# Designing an antibody against Peroxisomal protein 2

The surface this antibody covers on Peroxisomal protein 2, from Schizosaccharomyces pombe, is mostly helical, with arginines and lysines around a partly hydrophobic patch.

Target sequence: MTHNTMLQRFNGLLEPTHLYIVSVVAYSACNRPDKISGIAKEAMEHVGPSIYPKLREALVKSSPLVGFPRTINSLREMTTNIPPPFPDEFARAADADIDTGKRGKIYFEKTYGKVTQRVLRSMQSSSLDLANIALDYAYGKVLSFNEVVSPLETSLMIIAALVPQDVNPQLRGHLKGALNHGATKEQVMSARNIALEISKECGIQFKGDIETL

Starting heavy and light variable domains: VH: EVQLVQSGAEVKKPGSSVKVSCKASGGTFSDYAISWVRQAPGQGLEWMGVIIPIFGTANYAQKFQGRVTITADESTSTAYMELSSLRSEDTAVYYCARDLWFGEDYFDYWGQGTLVTVSS VL: NFMLTQPHSVSESPGKTVTISCTRSSGSIADNYVQWYQQRPGSAPTTVIYEDNQRPSGVPDRFSGSIDSSSNSASLTISGLKTEDEADYYCQSYDSSNHEWVFGGGTKLTVL

Predicted complex (target, then binder):
């Protein structure tokens, strides 16, 4: 028996579905799309084919954080090396008839709670347009869609995307925001620690210590 | 351990300027903001403004807009507050404080304070 | 702008409990977190309560914070008073409309 599986490597830190979401997103953020198909195969063997749409959605949801080029390459590794168990579809098709801007605002406010306005102001001080794009696009169209990847799972995915980028202020907000979306302290710290270990494996250099709760 | 160490006391004449420094250690400087707070003798605390080093942007209390400039030098992990057109009522202890600005909303560490005396 | 109003002074005997109020003049006290700072004579302030009711590491559990929306106020409660608690206490909250930190006027606590 080898110790190469994600499940063996990070035994007991997260339930398997959360582990696989965190792992694929952390490797994607590290620009290691070559790792994705192996993790996805392991996930399907252990959890079953129903995890494939969750991993795809987790990678799609990571795109405002990871960037489209790395996300495209990560998704291509999955589709090229694993026959999809289900037809692909427009997961957000029903969004055409709802106010996603309002959904995103509610999601942003739940993430940040009473510090919402100060966070919003800090983004606006850099760029009014960027703050609007973050609310309308990143939160509105992407992160607040939770029919495939839940708010809790989305928060763990966000942590996995941010750790490799060495952005402690934004990470700090989402470590606490994960608690607001129902994650336990243990789940948050496990996601952070898994992503940190993956980042070190991938050769990511950090300016200092990575934020904790 | 986190420390904020400020420059020494200054005596200034009315109409001049003062620049107080705040050197941070024990963390990653760009991960936090630095707020400035003053306290006139026998008086309460008064917020002056904040610098967010990662963005290089400063925000000022309305009362000080136009007279205060807050800057940061990441290479030395030092924030600066400069107050111009000094008046006798600007005599105060000036504090820097580490401001968690993103995701948490409080000051966790304070500098030791810098007395600025404005006298003719 | 809102103001945060505190009593000018309070006093109580060692071992007893005091409560220091912080009343917000406009808008809701519950809209923004409230912090409490302790300042001993000749020293810089230190944080004793953050985010309404949280204690930093090293602050004893006899310090507690609370919010009362009906009186539009925050409170700092110190039980089991010790002579070392004699200090000035300031509340603080964020003014989202003007993007400024607001401090209360301060309360001198005397432990007799």
């Amino acid at each position: 028996m080898t110790h190469n599986t994600m499940l063996q490597r990070f035994n007991g830190l997260l339930e398997p579905t959360h582990l696989y979401i965190v792992s694929v997103v952390a490797y994607s953020a590290c620009n290691r799309p070559d790792k994705i198909s192996g993790i996805a195969k392991e996930a399907m063997e252990h959890v079953g084919p129903s995890i494939y749409p969750k991993l795809r959605e987790a990678l799609v949801k990571s795109s405002p954080l990871v960037g489209f080029p790395r996300t495209i390459n990560s998704l291509r590794e999955m589709t090229t090396n694993i026959p999809p168990p289900f037809p692909d579809e427009f997961a957000r098709a029903a969004d055409a008839d709802i106010d996603t801007g309002k959904r995103g605002k509610i999601y942003f406010e739940k993430t940040y709670g009473k510090v919402t306005q100060r966070v919003l102001r800090s983004m606006q001080s850099s760029s009014l347009d960027l703050a609007n794009i973050a609310l309308d696009y990143a939160y509105g169209k992407v992160l607040s869609f939770n029919e495939v990847v839940s708010p809790l799972e989305t928060s763990l995915m966000i942590i996995a995307a941010l750790v490799p980028q060495d952005v402690n202020p934004q990470l700090r907000g989402h470590l606490k925001g994960a608690l607001n979306h129902g994650a336990t302290k243990e789940q948050v710290m496990s996601a952070r620690n898994i992503a940190l270990e993956i980042s070190k494996e991938c050769g990511i250099q950090f300016k200092g210590d990575i934020e904790t709760l | 351990e986190v420390q904020l160490v400020q420059s020494g006391a200054e005596v200034k004449k009315p109409g001049s300027s003062v620049k107080v420094s705040c050197k941070a250690s024990g963390g990653t400087f760009s991960d936090y903001a630095i707020s400035w707070v003053r306290q006139a003798p026998g008086q309460g605390l008064e917020w002056m403004g904040v610098i967010i080093p990662i963005f290089g942007t400063a925000n000022y209390a309305q009362k000080f807009q136009g007279r205060v400039t807050i800057t940061a030098d990441e290479s030395t992990s030092t924030a600066y507050m400069e107050l111009s057109s000094l008046r006798s009522e600007d005599t105060a202890v000036y504090y820097c404080a580490r401001d968690l600005w993103f995701g948490e909303d409080y000051f966790d560490y304070w500098g030791q304070g810098t007395l600025v005396t404005v006298s003719s | 702008n809102f103001m945060l109003t505190q009593p000018h002074s309070v006093s109580e005997s060692p071992g007893k409990t005091v409560t220091i109020s912080c009343t917000r003049s406009s808008g809701s006290i519950a809209d923004n977190y409230v912090q409490w700072y302790q300042q001993r004579p000749g020293s810089a302030p230190t944080t004793v309560i953050y985010e309404d009711n949280q204690r930093p590491s090293g602050v004893p559990d006899r310090f507690s914070g609370s919010i009362d929306s009906s009186s539009n106020s925050a409170s700092l409660t110190i039980s089991g008073l010790k002579t070392e608690d004699e200090a000035d206490y300031y509340c603080q909250s964020y003014d989202s409309s003007n993007h400024e930190w607001v401090f209360g006027g301060g309360t001198k606590l005397t432990v007799l």

Every structure and binding effect described here is computed, not measured. Numbering runs sequentially along each chain. Binder residues are marked heavy or light, and all others belong to the target.

## 1. Heavy T28R/G103S/E104Y

Heavy Thr28 rests on Lys207, heavy Gly103 skims the surface, and heavy Glu104 lies against Arg172 and Lys176. Are these edits a help, a hindrance or neither?

Prediction: Neither, really, so the start remains the running best. Heavy Arg28 adds a salt bridge to Asp166, heavy Ser103 hydrogen-bonds to Gly173's backbone, and heavy Tyr104's backbone bonds to Arg118. Heavy Asp99 loses its salt bridge to Arg118, perhaps offsetting these gains.

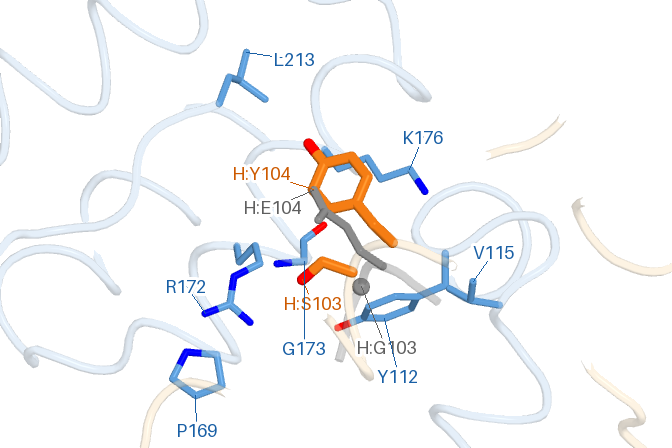
Heavy G103S/E104Y near Arg172, Gly173 and Lys176, with old side chains gray, new ones orange and target residues blue. Throughout, dashed lines are the polar contacts of just the one model drawn; only those that persist from model to model count as bonds in the text.

## 2. Heavy T28R/A33T/E104Y

Two edits return, joined by one at heavy Ala33, which has no stable contact. Should you expect stronger binding?

Prediction: Yes, a boost is likely, and this becomes the running best. Heavy Arg28 and Tyr104 repeat their contacts, heavy Thr33 grazes Arg118, and heavy Gly103's backbone bonds to Lys176. Either keeping glycine or adding threonine could explain the difference from mutant 1.

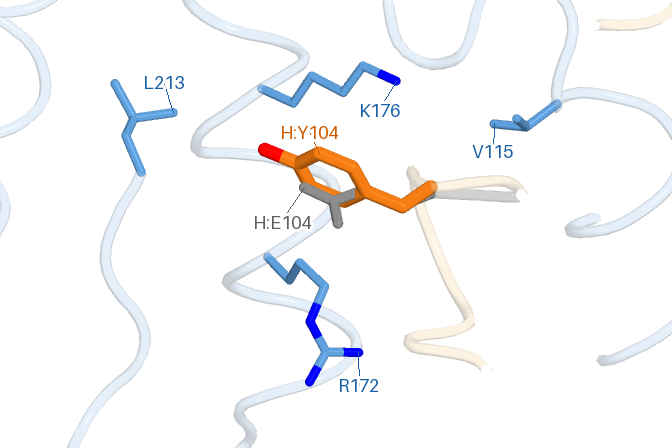
Heavy E104Y near Arg172 and Lys176.

## 3. Heavy L100D/Y104E and light Y94D

Heavy Leu100 contacts Arg172, heavy Tyr104 lies along Arg172 and Lys176, and light Tyr94 leans on Arg118. Could acids here strengthen binding?

Prediction: No, they likely weaken it greatly. Heavy Asp100 and light Asp94 form salt bridges to Arg172 and Arg121 respectively, but heavy Glu104 hardly reaches the target, and light-chain packing on Arg118 disappears. Exposed charge pairs seem a poor trade for aromatic packing.

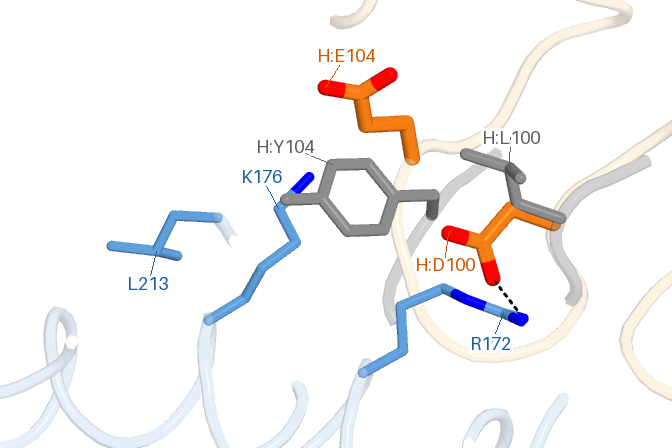
Heavy L100D/Y104E near Arg172 and Lys176.

## 4. Heavy R28S/T33A/W101Y/F102W

Heavy Arg28 pairs with Asp166, heavy Thr33 grazes Arg118, and heavy Trp101 touches Ser122 and Pro169. Heavy Phe102 sits among Tyr112, Val119, Pro169 and Gln170. What happens to affinity?

Prediction: It rises, giving a new running best. Heavy Ser28 and Ala33 make no lasting contact, and heavy Tyr101 keeps only Pro169. Heavy Trp102 adds Ser122, Met123 and a hydrogen bond to Tyr112. The new aromatic pair may fit better, though no edit is isolated.

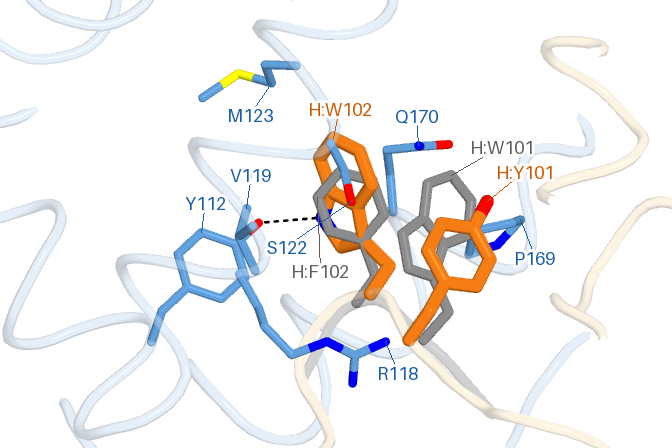
Heavy W101Y/F102W near Tyr112, Met123 and Pro169.

## 5. Heavy S28R and light Y33W

Heavy Ser28 sits free, while light Tyr33 covers Lys114 and Val115. Do the edits help, hinder or do neither?

Prediction: They hinder slightly and are dropped. Heavy Arg28 regains Asp166, but light Trp33 misses Val115, and heavy-chain backbone bonds to Arg118 and Arg172 shift or vanish. Since mutant 2 accommodates the arginine, the bulkier ring is the likelier cause.

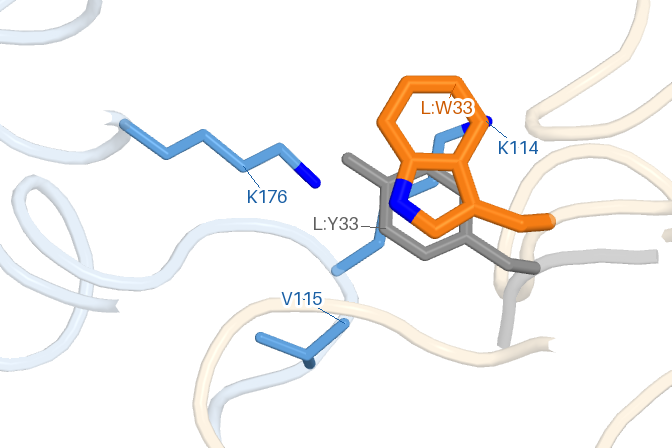
Light Y33W near Lys114 and Val115.

## 6. Heavy G27Y/D105Q

Heavy Gly27 has no stable contact, while heavy Asp105 touches Val115 and forms a salt bridge with Arg118. Should you expect a boost?

Prediction: No, expect a steep decline, so mutant 4 stays. The new contacts are unknown. Glutamine cannot form the salt bridge, but that does not establish the cause.

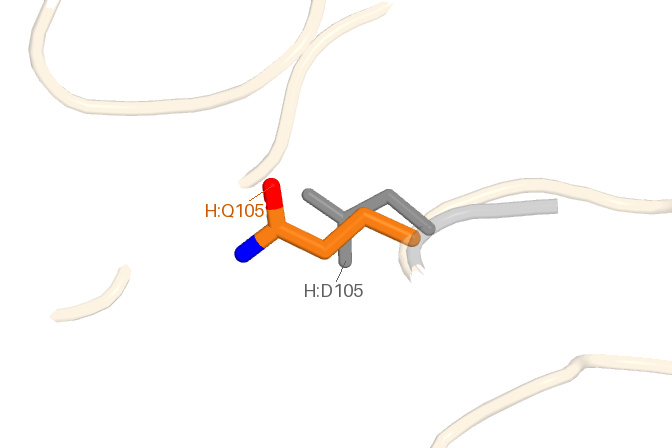
Heavy D105Q, with the old binder laid onto the new pose and no target residue close enough to draw.

## 7. Heavy T57A and light N32H

Heavy Thr57 only brushes Ser125, as light Asn32 does Lys114. Could these edits improve binding?

Prediction: No, it likely stays level, and neither is kept. Both replacements remain marginal contacts, which probably explains why.

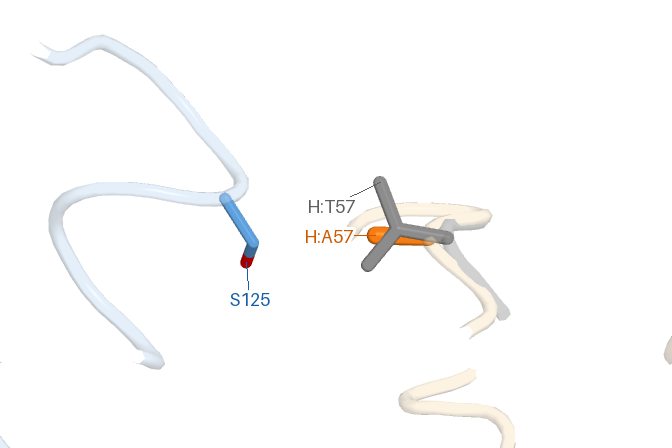
Heavy T57A near Ser125.

## 8. Heavy T57A

What does shortening heavy Thr57 alone, beside Ser125, do to affinity?

Prediction: Nothing meaningful, and the running best stands. The alanine has no stable contact, suggesting that brushing Ser125 contributes little.

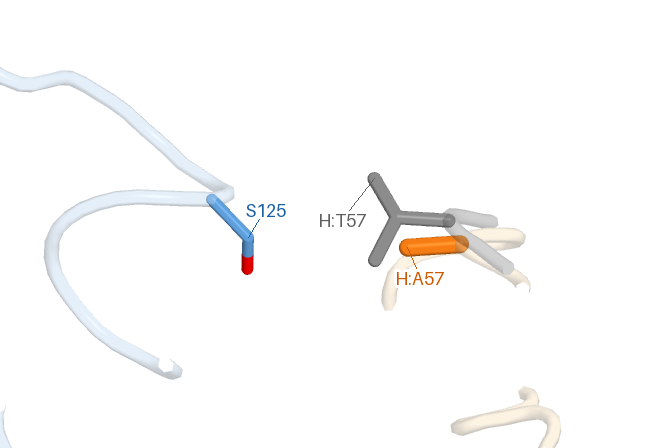
Heavy T57A beside Ser125.

## 9. Heavy G27Y/S28R/F55G/L100I

Heavy Gly27 and Ser28 lack stable contacts, heavy Phe55 skims Ser122, Ser125 and Ser126, and heavy Leu100 holds Arg172 through packing and a backbone bond. What is your verdict: help, hindrance or neither?

Prediction: A slight help, making this the running best. Heavy Arg28 pairs with Asp166 and lies against Lys207 and Gly208. Heavy Tyr27 and Gly55 do not engage the target, and heavy Ile100 keeps only the packing. The arginine may contribute, but its share is unknown.

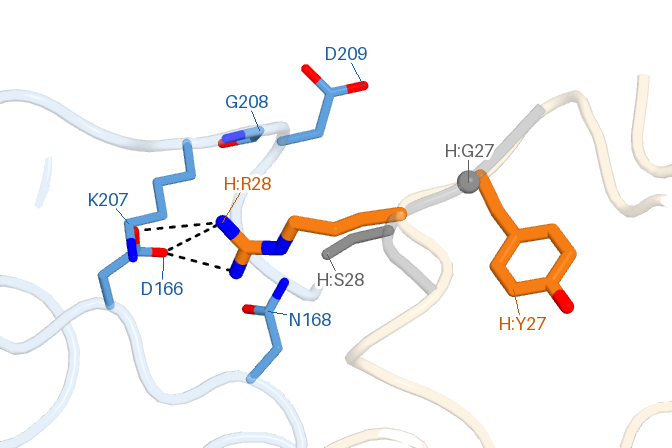
Heavy G27Y/S28R near Asp166, Lys207 and Gly208.

## 10. Heavy T57A/I100L and light D31S

Heavy Thr57 now has no stable contact, heavy Ile100 rests on Arg172, and light Asp31 grazes Lys114. Should you expect tighter binding?

Prediction: No, expect little change, so mutant 9 stays. Heavy Leu100 recovers its backbone bond to Arg172, yet either aliphatic side chain seems adequate.

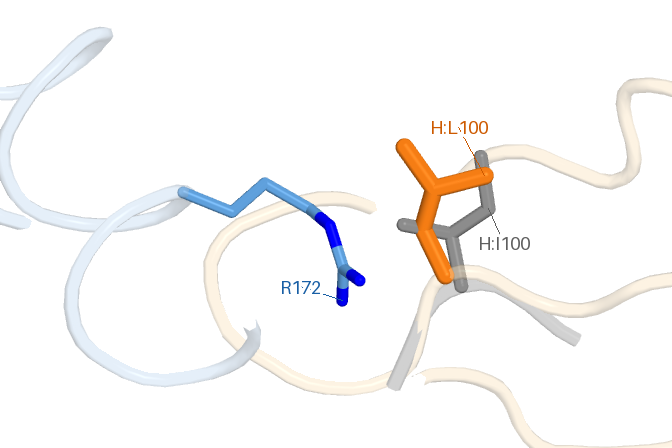
Heavy I100L beside Arg172.

## 11. Heavy T57A/D105Q

Heavy Thr57 sits free, and heavy Asp105 still contacts Val115 and Arg118. Could this pair of edits boost binding?

Prediction: No, binding likely holds level, and the running best is unchanged. Heavy Gln105 keeps Val115 and loses the salt bridge, which appears dispensable here. This design contains both edits of mutant 6, so that decline may depend on the surrounding sequence.

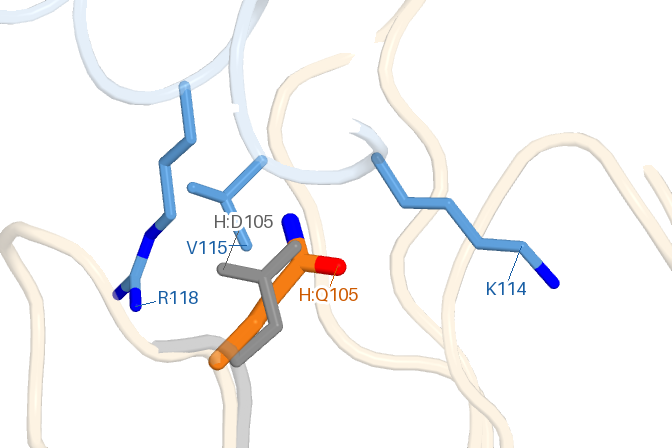
Heavy D105Q near Val115 and Arg118.

## 12. Heavy W102S

Heavy Trp102 bonds to Tyr112 and nestles against Val119, Ser122, Met123, Pro169 and Gln170. What does serine do to affinity?

Prediction: Affinity holds about steady, and tryptophan stays. Heavy Ser102 touches Pro169 and bonds to its backbone, while heavy Tyr101's backbone bonds to Arg172. These bonds may compensate for the lost packing, so tryptophan's bulk cannot simply be credited for mutant 4.

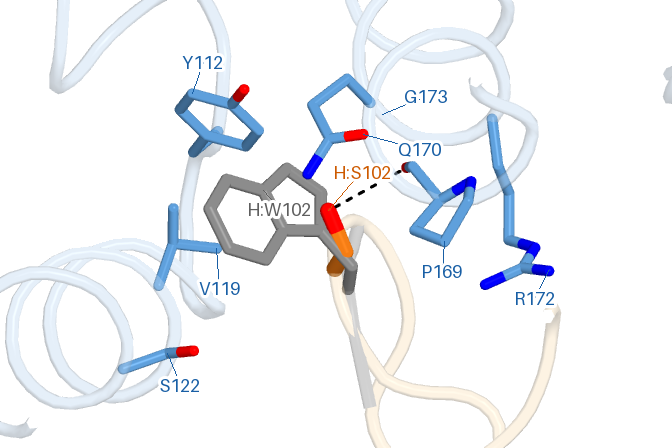
Heavy W102S near Tyr112, Val119 and Pro169.

## 13. Heavy T57A

Heavy Thr57 has no firm target partner in the running best. Is alanine alone a help, a hindrance or neither?

Prediction: Neither, and it is not kept. Alanine also lacks a partner, so the interface probably changes little.

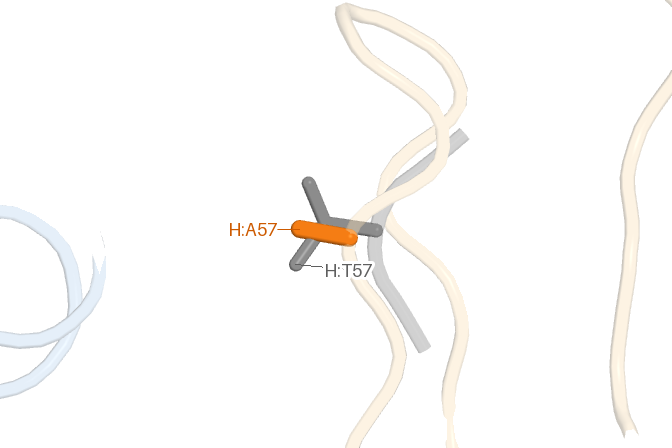
Heavy T57A, with no target residue close enough to draw.

## 14. Heavy G103Q/D105S and light Y94E

Heavy Gly103's backbone bonds to Lys176, while heavy Asp105 and light Tyr94 both engage Arg118. Should you expect a gain?

Prediction: No, expect a large decline, and the edits are dropped. Heavy Gln103 bonds to Pro169's backbone, heavy Ser105 bonds to Arg118, and light Glu94 pairs with Arg121. However, the Lys176 bond goes, heavy Ile100 leaves Arg172, and heavy Tyr101 leaves Pro169. Replacing glycine may distort the loop, though the other edits could share the blame.

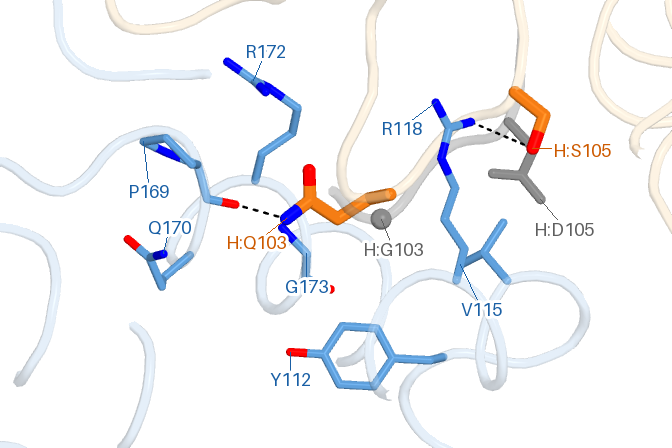
Heavy G103Q/D105S near Arg118, Pro169 and Arg172.

## The overall best

Mutant 9 is the overall best and is predicted to bind far better than the start. It carries heavy G27Y/T28R/F55G/L100I/W101Y/F102W/E104Y with an unchanged light chain.

Final sequences: VH: EVQLVQSGAEVKKPGSSVKVSCKASGYRFSDYAISWVRQAPGQGLEWMGVIIPIGGTANYAQKFQGRVTITADESTSTAYMELSSLRSEDTAVYYCARDIYWGYDYFDYWGQGTLVTVSS VL: NFMLTQPHSVSESPGKTVTISCTRSSGSIADNYVQWYQQRPGSAPTTVIYEDNQRPSGVPDRFSGSIDSSSNSASLTISGLKTEDEADYYCQSYDSSNHEWVFGGGTKLTVL

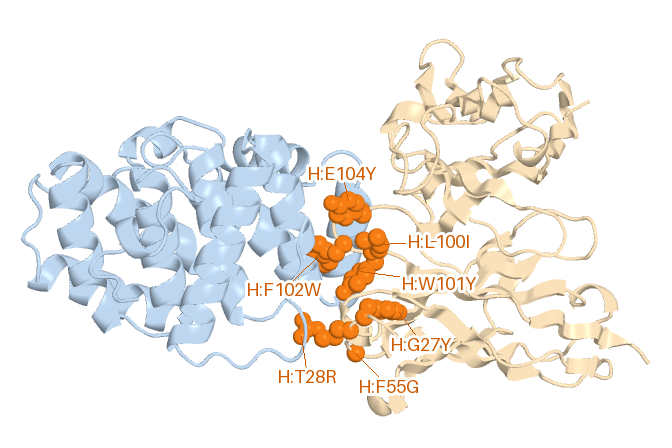
The final complex, with the target pale blue, the binder pale orange and side chains that differ from the start as orange spheres.

## What this target wants

The predictions favor a third heavy-chain binding loop that packs against the target's long basic side chains: leucine or isoleucine at heavy 100 and tyrosine at heavy 104, with glycine at heavy 103. Heavy Tyr101 and Trp102 cover the patch around Pro169, although serine does about as well at heavy 102. Most edits come in groups, so individual preferences remain inferences.

Around this center, heavy Asp99 pairs with Arg118, light Glu51 with Lys176 and light Asp52 with Lys114, all untested by edits. Heavy Arg28 suits Asp166 without being essential, and heavy 105 accepts aspartate or, in the final setting, glutamine.

The predictions also favor keeping light Tyr33 and Tyr94. Above all, they argue against trading aromatic packing for acids merely because the target is positively charged: both mutants with an acid at light 94 gain a salt bridge, yet are predicted to bind far worse.